# Varying a minibinder against cyanophage Pam3 gp18

The target is the cyanophage baseplate Pam3 plug gp18 domain-containing protein.

Target sequence: MKRIPLRPVPAQTLSVVLSGQNCQIAVHQKSTGLYLDLELDNAPIVTTVLCHDRVRLVRAAYLGFVGDLAFVDTQGHADPQYQDLGSRFVLAYLEPLEL

Starting binder: GLSLRQIMNKVMKKLGVQMAPWYEVTRNGKTYWVMFFADEDGEFTAILVLTVDKNGLVQRLYLLDVDPNKFTDEDLDDLDKGNEVDIDN

Structure prediction before any mutation:
Amino acid sequence: MKRIPLRPVPAQTLSVVLSGQNCQIAVHQKSTGLYLDLELDNAPIVTTVLCHDRVRLVRAAYLGFVGDLAFVDTQGHADPQYQDLGSRFVLAYLEPLEL
Amino acid sequence: GLSLRQIMNKVMKKLGVQMAPWYEVTRNGKTYWVMFFADEDGEFTAILVLTVDKNGLVQRLYLLDVDPNKFTDEDLDDLDKGNEVDIDN
């Protein structure tokens, strides 16, 4: 499991290499919750996925992404919100062996 | 000019950075892109600021001389105190 660092802002993009995969992750806050987009090599894998505490975000191996992503509330069971990204709410990369 | 993504990729490659969140800040009618470079442990080590013109094209790059954990948008008011960076060198 690898922690992906984020800033406590309403919208951001992260460029990151995960298990040799060149990824772009967009994280954006809406009134209904925190949403995530994932691109691999400039191709979308998932878009506008609502983030829930400890719920895998890609879930399906056929999408061609090695591993998975999940937000974790380190202090409870709340769904993530932008104000505490990078502290209370951590984005985690789950490596293939952890699935 | 180069797109924001192309500039981001060049900077990360040049500096050997594998993780960098970035976002837009509008302050005093000016638009900035702020990029936080992280090490392998996920700790922020540096901040790069890109200024854009009225058409959204990147004009200048600055490596800020501030603690990433103490950054506020006020640090954007005085970019002359940072070091301008030339990504083509």

Every structure here is a computer model, and whether a mutation strengthens, weakens or preserves binding is calculated rather than measured.

## Step 1: P21W

Q: What happens when tryptophan replaces Pro21 in the binder's first strand?

A: P21W is predicted to be very harmful, so the starting design stays. Pro21 rests against the target's Leu14, whereas the mutant cannot be placed on the target with any certainty. Tryptophan's double ring is probably too large for this spot.

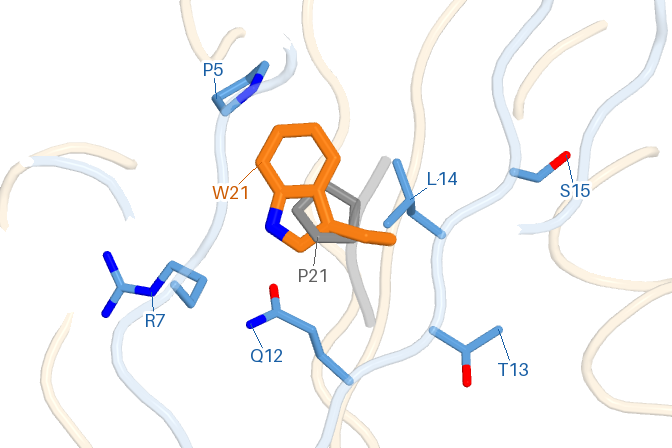
P21W near target Pro5, Arg7 and Gln12 to Ser15, with the old side chain in gray, the new one in orange and target residues in blue. Only one of the repeated predictions is pictured each time, with dashes for its possible hydrogen bonds; only those that persist from model to model count as bonds in the text.

## Step 2: Q18K

Q: How does lysine fare in place of Gln18, in the binder loop before that strand?

A: Q18K comes out far behind in the prediction and is dropped. Gln18 shares a backbone hydrogen bond with the target's Val17, but the mutant has no reliable binding position. Repulsion from the target's Lys2 is one possible cause.

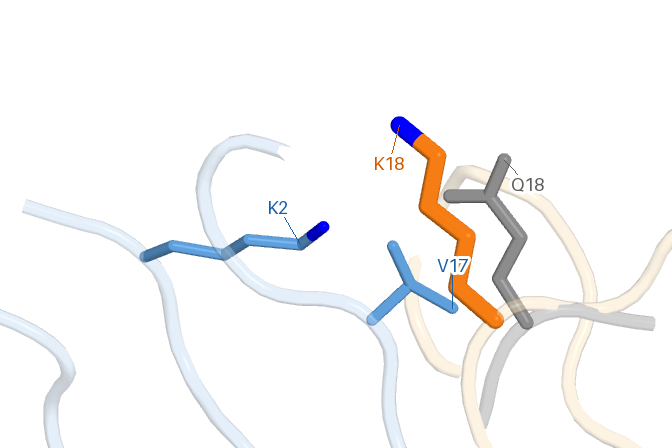
Q18K overlaid on the earlier design's pose, with target Lys2 and Val17.

## Step 3: A20W and W22N

Q: What if the first strand gains a tryptophan at position 20 and trades Trp22 for asparagine?

A: The pair is predicted to be harmful and is set aside. Trp20 leans on the target's Ser15 but loses the backbone hydrogen bond Ala20 makes there, and the binder's Gln18 loses its bond to target Val17. Asn22 stays paired with target Thr13. The strand pairing seems to loosen at one end, though neither mutation can be blamed alone.

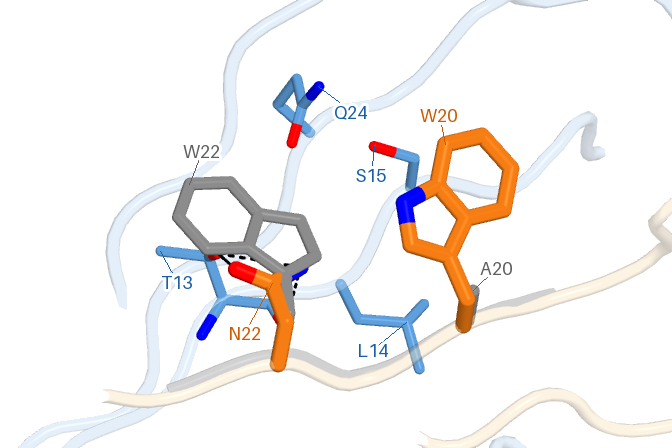
A20W and W22N beside target Thr13, Leu14, Ser15 and Gln24.

## Step 4: M19F

Q: What does an aromatic ring do in place of the first strand's Met19?

A: M19F is predicted to be harmless but no improvement, so methionine stays. Phenylalanine keeps the contacts with target Lys2, Pro5 and Val16 and adds Ile4, while the binder's Gln18 and Trp22 lose hydrogen bonds to target Val17 and Ser15. Gains and losses may cancel.

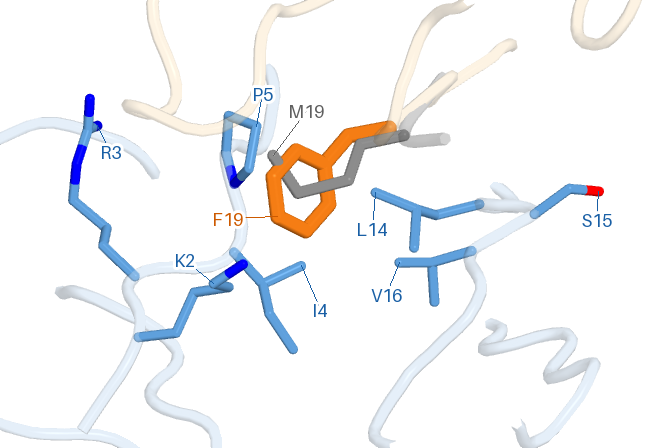
M19F among target Lys2 to Pro5 and Leu14 to Val16.

## Step 5: Y23L

Q: How does leucine compare with Tyr23, further along the same strand?

A: Y23L falls far behind in the prediction and is discarded. Tyrosine lies against the target's Arg7, Val9 and Gln12, while leucine only grazes Val9, Ala11 and Gln12. A flat ring can lie along an arginine side chain, and leucine probably lacks the reach and shape to do so here.

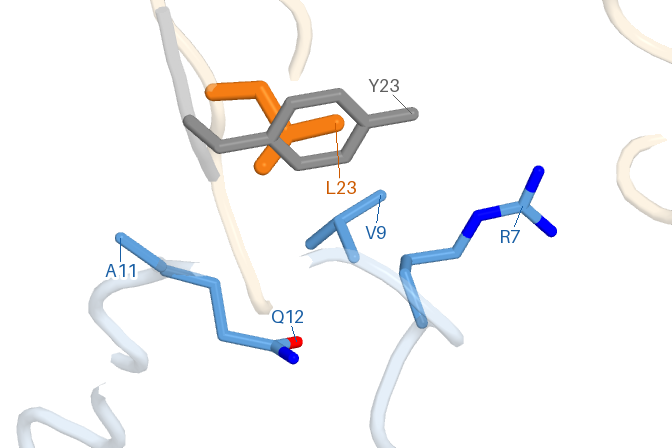
Y23L with target Arg7, Val9, Ala11 and Gln12.

## Step 6: P21V and L61A

Q: What comes of valine at binder position 21, together with alanine at 61 in the fourth strand?

A: The pair comes out far ahead in the prediction and becomes the best design so far. Val21 keeps the contact with target Leu14 and adds Gln12, and the binder's Phe44 now reaches target Leu6. Position 61 has no lasting target contact before or after. Valine suits a strand, whereas proline lacks a backbone NH and tends to distort one. That makes P21V a plausible explanation, but the mutations are not tested separately.

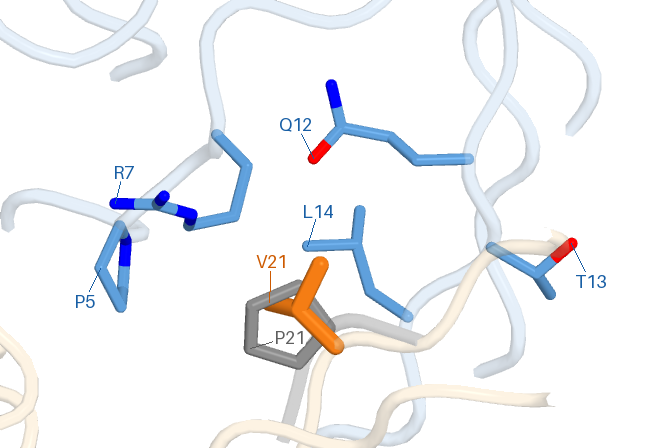
P21V with target Pro5, Arg7, Gln12, Thr13 and Leu14.

## Step 7: G42S

Q: What if the binder's loop residue Gly42 gains a small polar side chain?

A: G42S comes out about level in the prediction and is not kept. Serine preserves glycine's backbone hydrogen bond to target Arg3, bonds to that residue's backbone too, and touches Arg3 and Pro5. These added contacts do not explain the unchanged result.

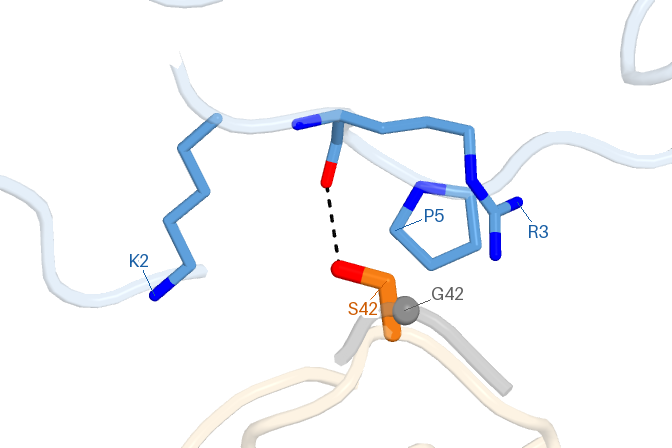
G42S next to target Lys2, Arg3 and Pro5.

## Step 8: Q18N

Q: Does shortening the binder's Gln18 to asparagine matter?

A: Q18N is predicted to be harmless, with no gain, and glutamine remains. Asparagine still touches target Val17 but loses the backbone hydrogen bond. That bond appears dispensable, which suggests that lysine's trouble here comes from its charge or length.

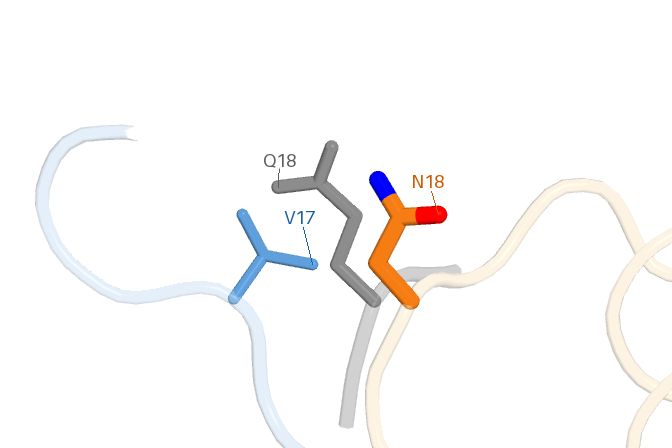
Q18N beside target Val17.

## Step 9: R5K

Q: How does lysine compare with Arg5 in the binder's first helix?

A: R5K makes little predicted difference, so arginine stays. In the best design so far, Arg5 hydrogen-bonds to target Gln24 and Asn42, and lysine keeps only the Gln24 bond. Either long, positive hydrogen-bond donor seems adequate.

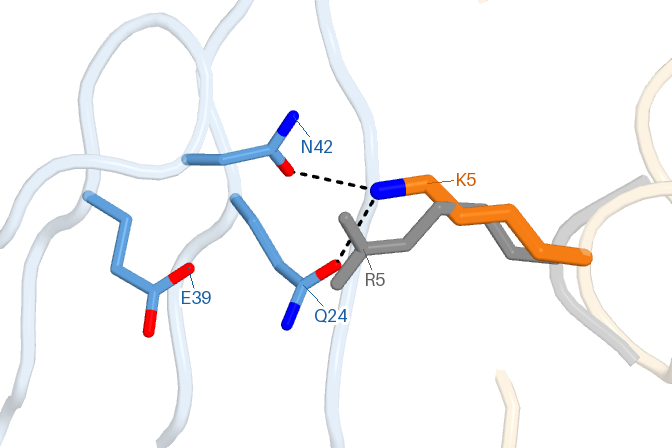
R5K facing target Gln24, Glu39 and Asn42.

## Step 10: G42I and F44Y

Q: What happens when the binder's loop takes isoleucine at 42 and tyrosine at 44?

A: Together they are predicted to be harmful, and neither is kept. Ile42 touches target Arg3, Ile4 and Pro5 but gives up the backbone hydrogen bond to Arg3, and the binder's Glu43 loses its salt bridge to that arginine. Tyr44 retains target Pro5 while losing Leu6 and Arg7. The added bulk may shift the loop, though each mutation's share is unclear.

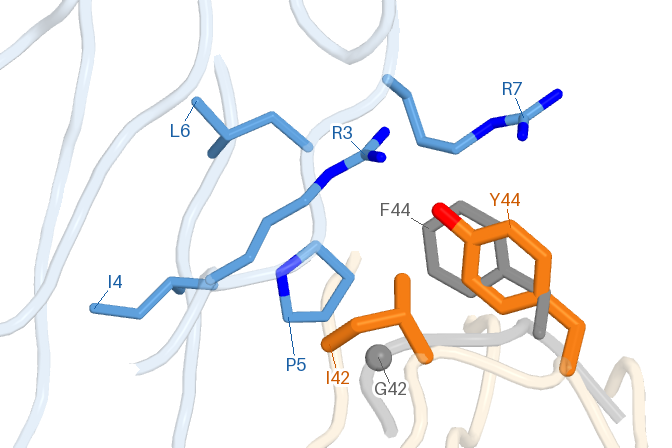
G42I and F44Y along target Arg3 to Arg7.

## Step 11: N9K and Y23A

Q: What about lysine at position 9 of the first helix, with alanine at 23 in the first strand?

A: This variant comes out behind in the prediction and is dropped. Binder residue 9 only brushes target Ser15 either way. Ala23 keeps the contact with target Gln12 but loses Arg7 and Val9. Together with Y23L, this points to the value of the ring, although N9K may contribute.

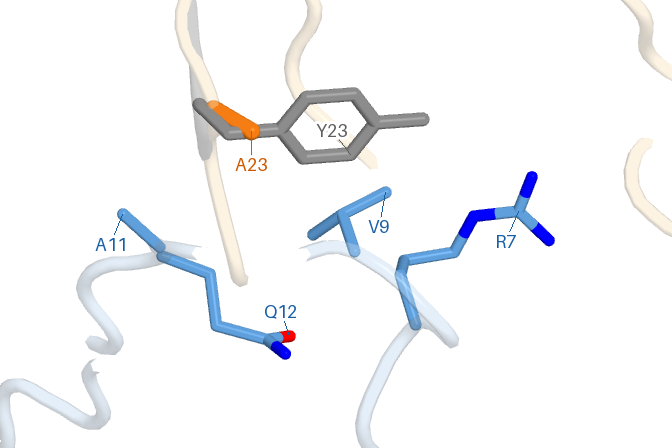
Y23A with target Arg7, Val9, Ala11 and Gln12.

## Step 12: W22K

Q: What does lysine do in place of the first strand's Trp22?

A: W22K is predicted to be helpful and joins P21V and L61A in the best design so far. Tryptophan lies across target Thr13, Leu14 and Ser15. Lysine gives up that packing, keeps the backbone pairing with Thr13 and adds a hydrogen bond to the same residue. The binder's Asn9 also gains a bond to target Ser15. A flexible polar side chain may suit these hydroxyl-bearing residues better than a bulky ring.

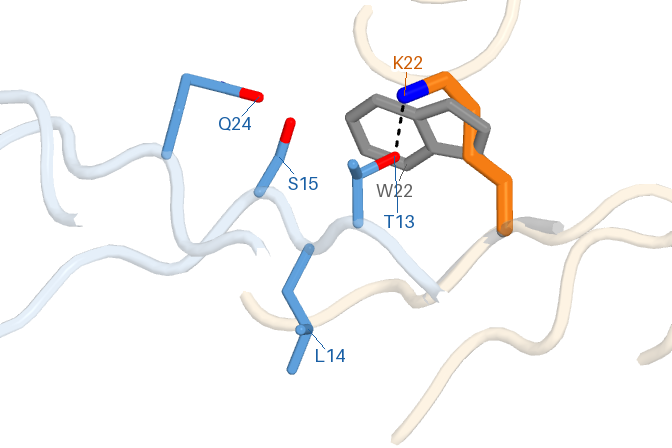
W22K near target Thr13, Leu14, Ser15 and Gln24.

## Step 13: A20K and K22E

Q: What if the strand carries lysine at 20 and glutamate at 22?

A: The prediction puts this pair far behind, so it is discarded. Both residues keep their backbone pairing, and Lys20 adds a hydrogen bond to target Ser15. However, Glu22 lacks lysine's extra bond to target Thr13, and the binder's Arg5 loses its contacts with target Gln24, Glu39 and Asn42. The rearranged charges may divert that arginine.

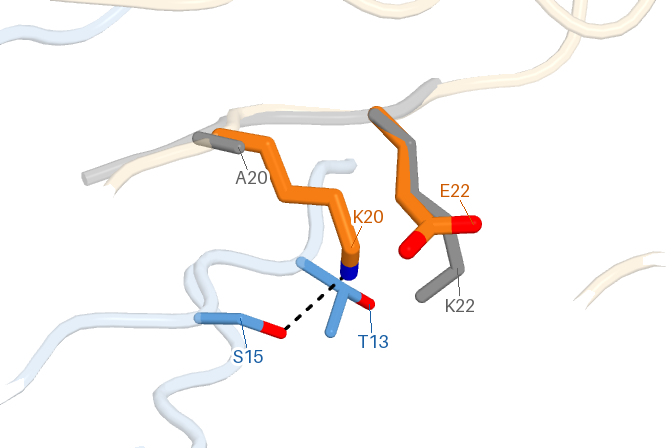
A20K and K22E opposite target Thr13 and Ser15.

## Step 14: A20L and F36Y

Q: How does leucine at binder position 20 fare alongside tyrosine at 36 in the second strand?

A: The combination is predicted to be very harmful and is not kept. Leu20 still pairs with target Ser15, and Tyr36, like phenylalanine, meets target Arg7. Elsewhere, the binder's Met8 and Asn9 lose target Ser15, and its Gln18 no longer rests against target Val17. Leucine may crowd the helix away, though tyrosine's hydroxyl could also matter.

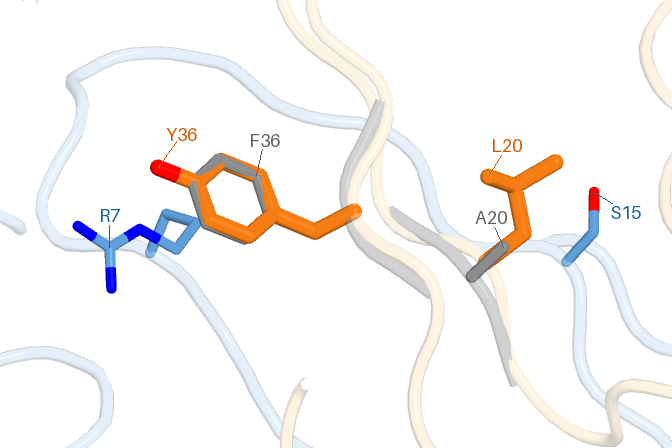
A20L and F36Y with target Arg7 and Ser15.

## Step 15: M19L and A38F

Q: What follows from leucine at 19 in the first strand and phenylalanine at 38 in the second?

A: This variant lands far behind in the prediction and is set aside. Met19 spans target Pro5 and Val16, but leucine reaches only Val16. Phe38 touches Pro5 as alanine does, and the binder's Met8 and Asn9 again lose target Ser15. Shorter reach at 19, extra bulk at 38, or both may unsettle the fit.

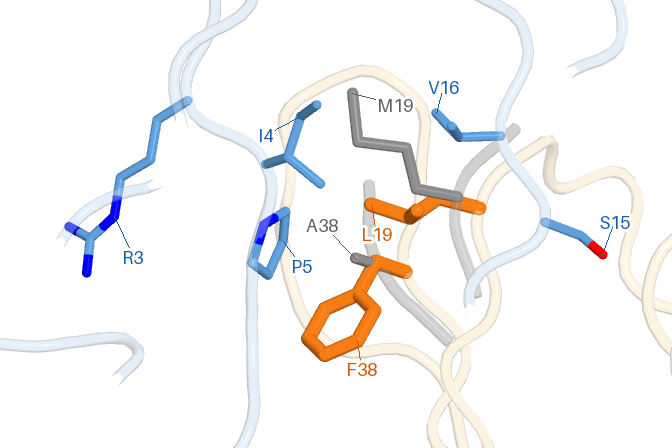
M19L and A38F near target Arg3, Ile4, Pro5, Ser15 and Val16.

## Step 16: V21I

Q: What changes when the binder's Val21 grows into isoleucine?

A: V21I is predicted to be harmless but no better, so valine stays. Isoleucine keeps target Leu14 and trades Gln12 for Leu6 and Arg7, while the binder's Ala38 and Phe44 lose target Pro5 and Leu6, respectively. Both side chains favor strands, and the packing seems merely redistributed.

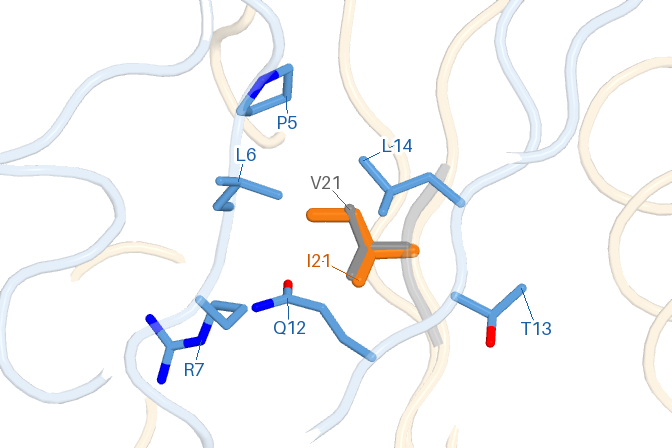
V21I between target Pro5 to Arg7 and Gln12 to Leu14.

## What this target wants from a binder

The best design overall carries P21V, W22K and L61A. It comes out far ahead of the start in the prediction, with a confidently modelled interface.

Final binder: GLSLRQIMNKVMKKLGVQMAVKYEVTRNGKTYWVMFFADEDGEFTAILVLTVDKNGLVQRAYLLDVDPNKFTDEDLDDLDKGNEVDIDN

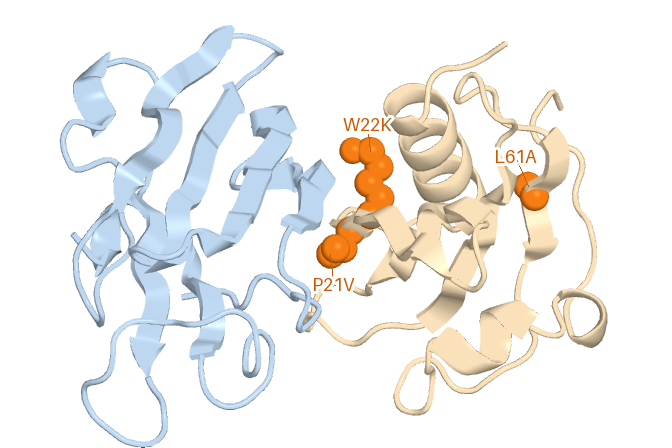
The final complex, with the target in pale blue, the binder in pale orange and the side chains changed by P21V, W22K and L61A as orange spheres.

The predictions favor a binder strand whose backbone pairs with target Ser15 and Thr13 through positions 20 and 22. Along it, they prefer methionine or phenylalanine at 19 against target Pro5 and Val16, valine or isoleucine at 21 against Leu14, lysine at 22 beside Thr13, and tyrosine at 23 against Arg7, Val9 and Gln12.

Around that strand, the favored design has arginine at binder position 5 near target Gln24, though lysine does about as well. Its Phe36 and Phe44 meet target Arg7, and a loop with a small residue at 42 and glutamate at 43 holds target Arg3.

The predictions disfavor tryptophan at binder position 21, lysine at 18 and loss of the ring at 23. Alanine looks safest at 20 and 38, although larger residues there appear only alongside other mutations.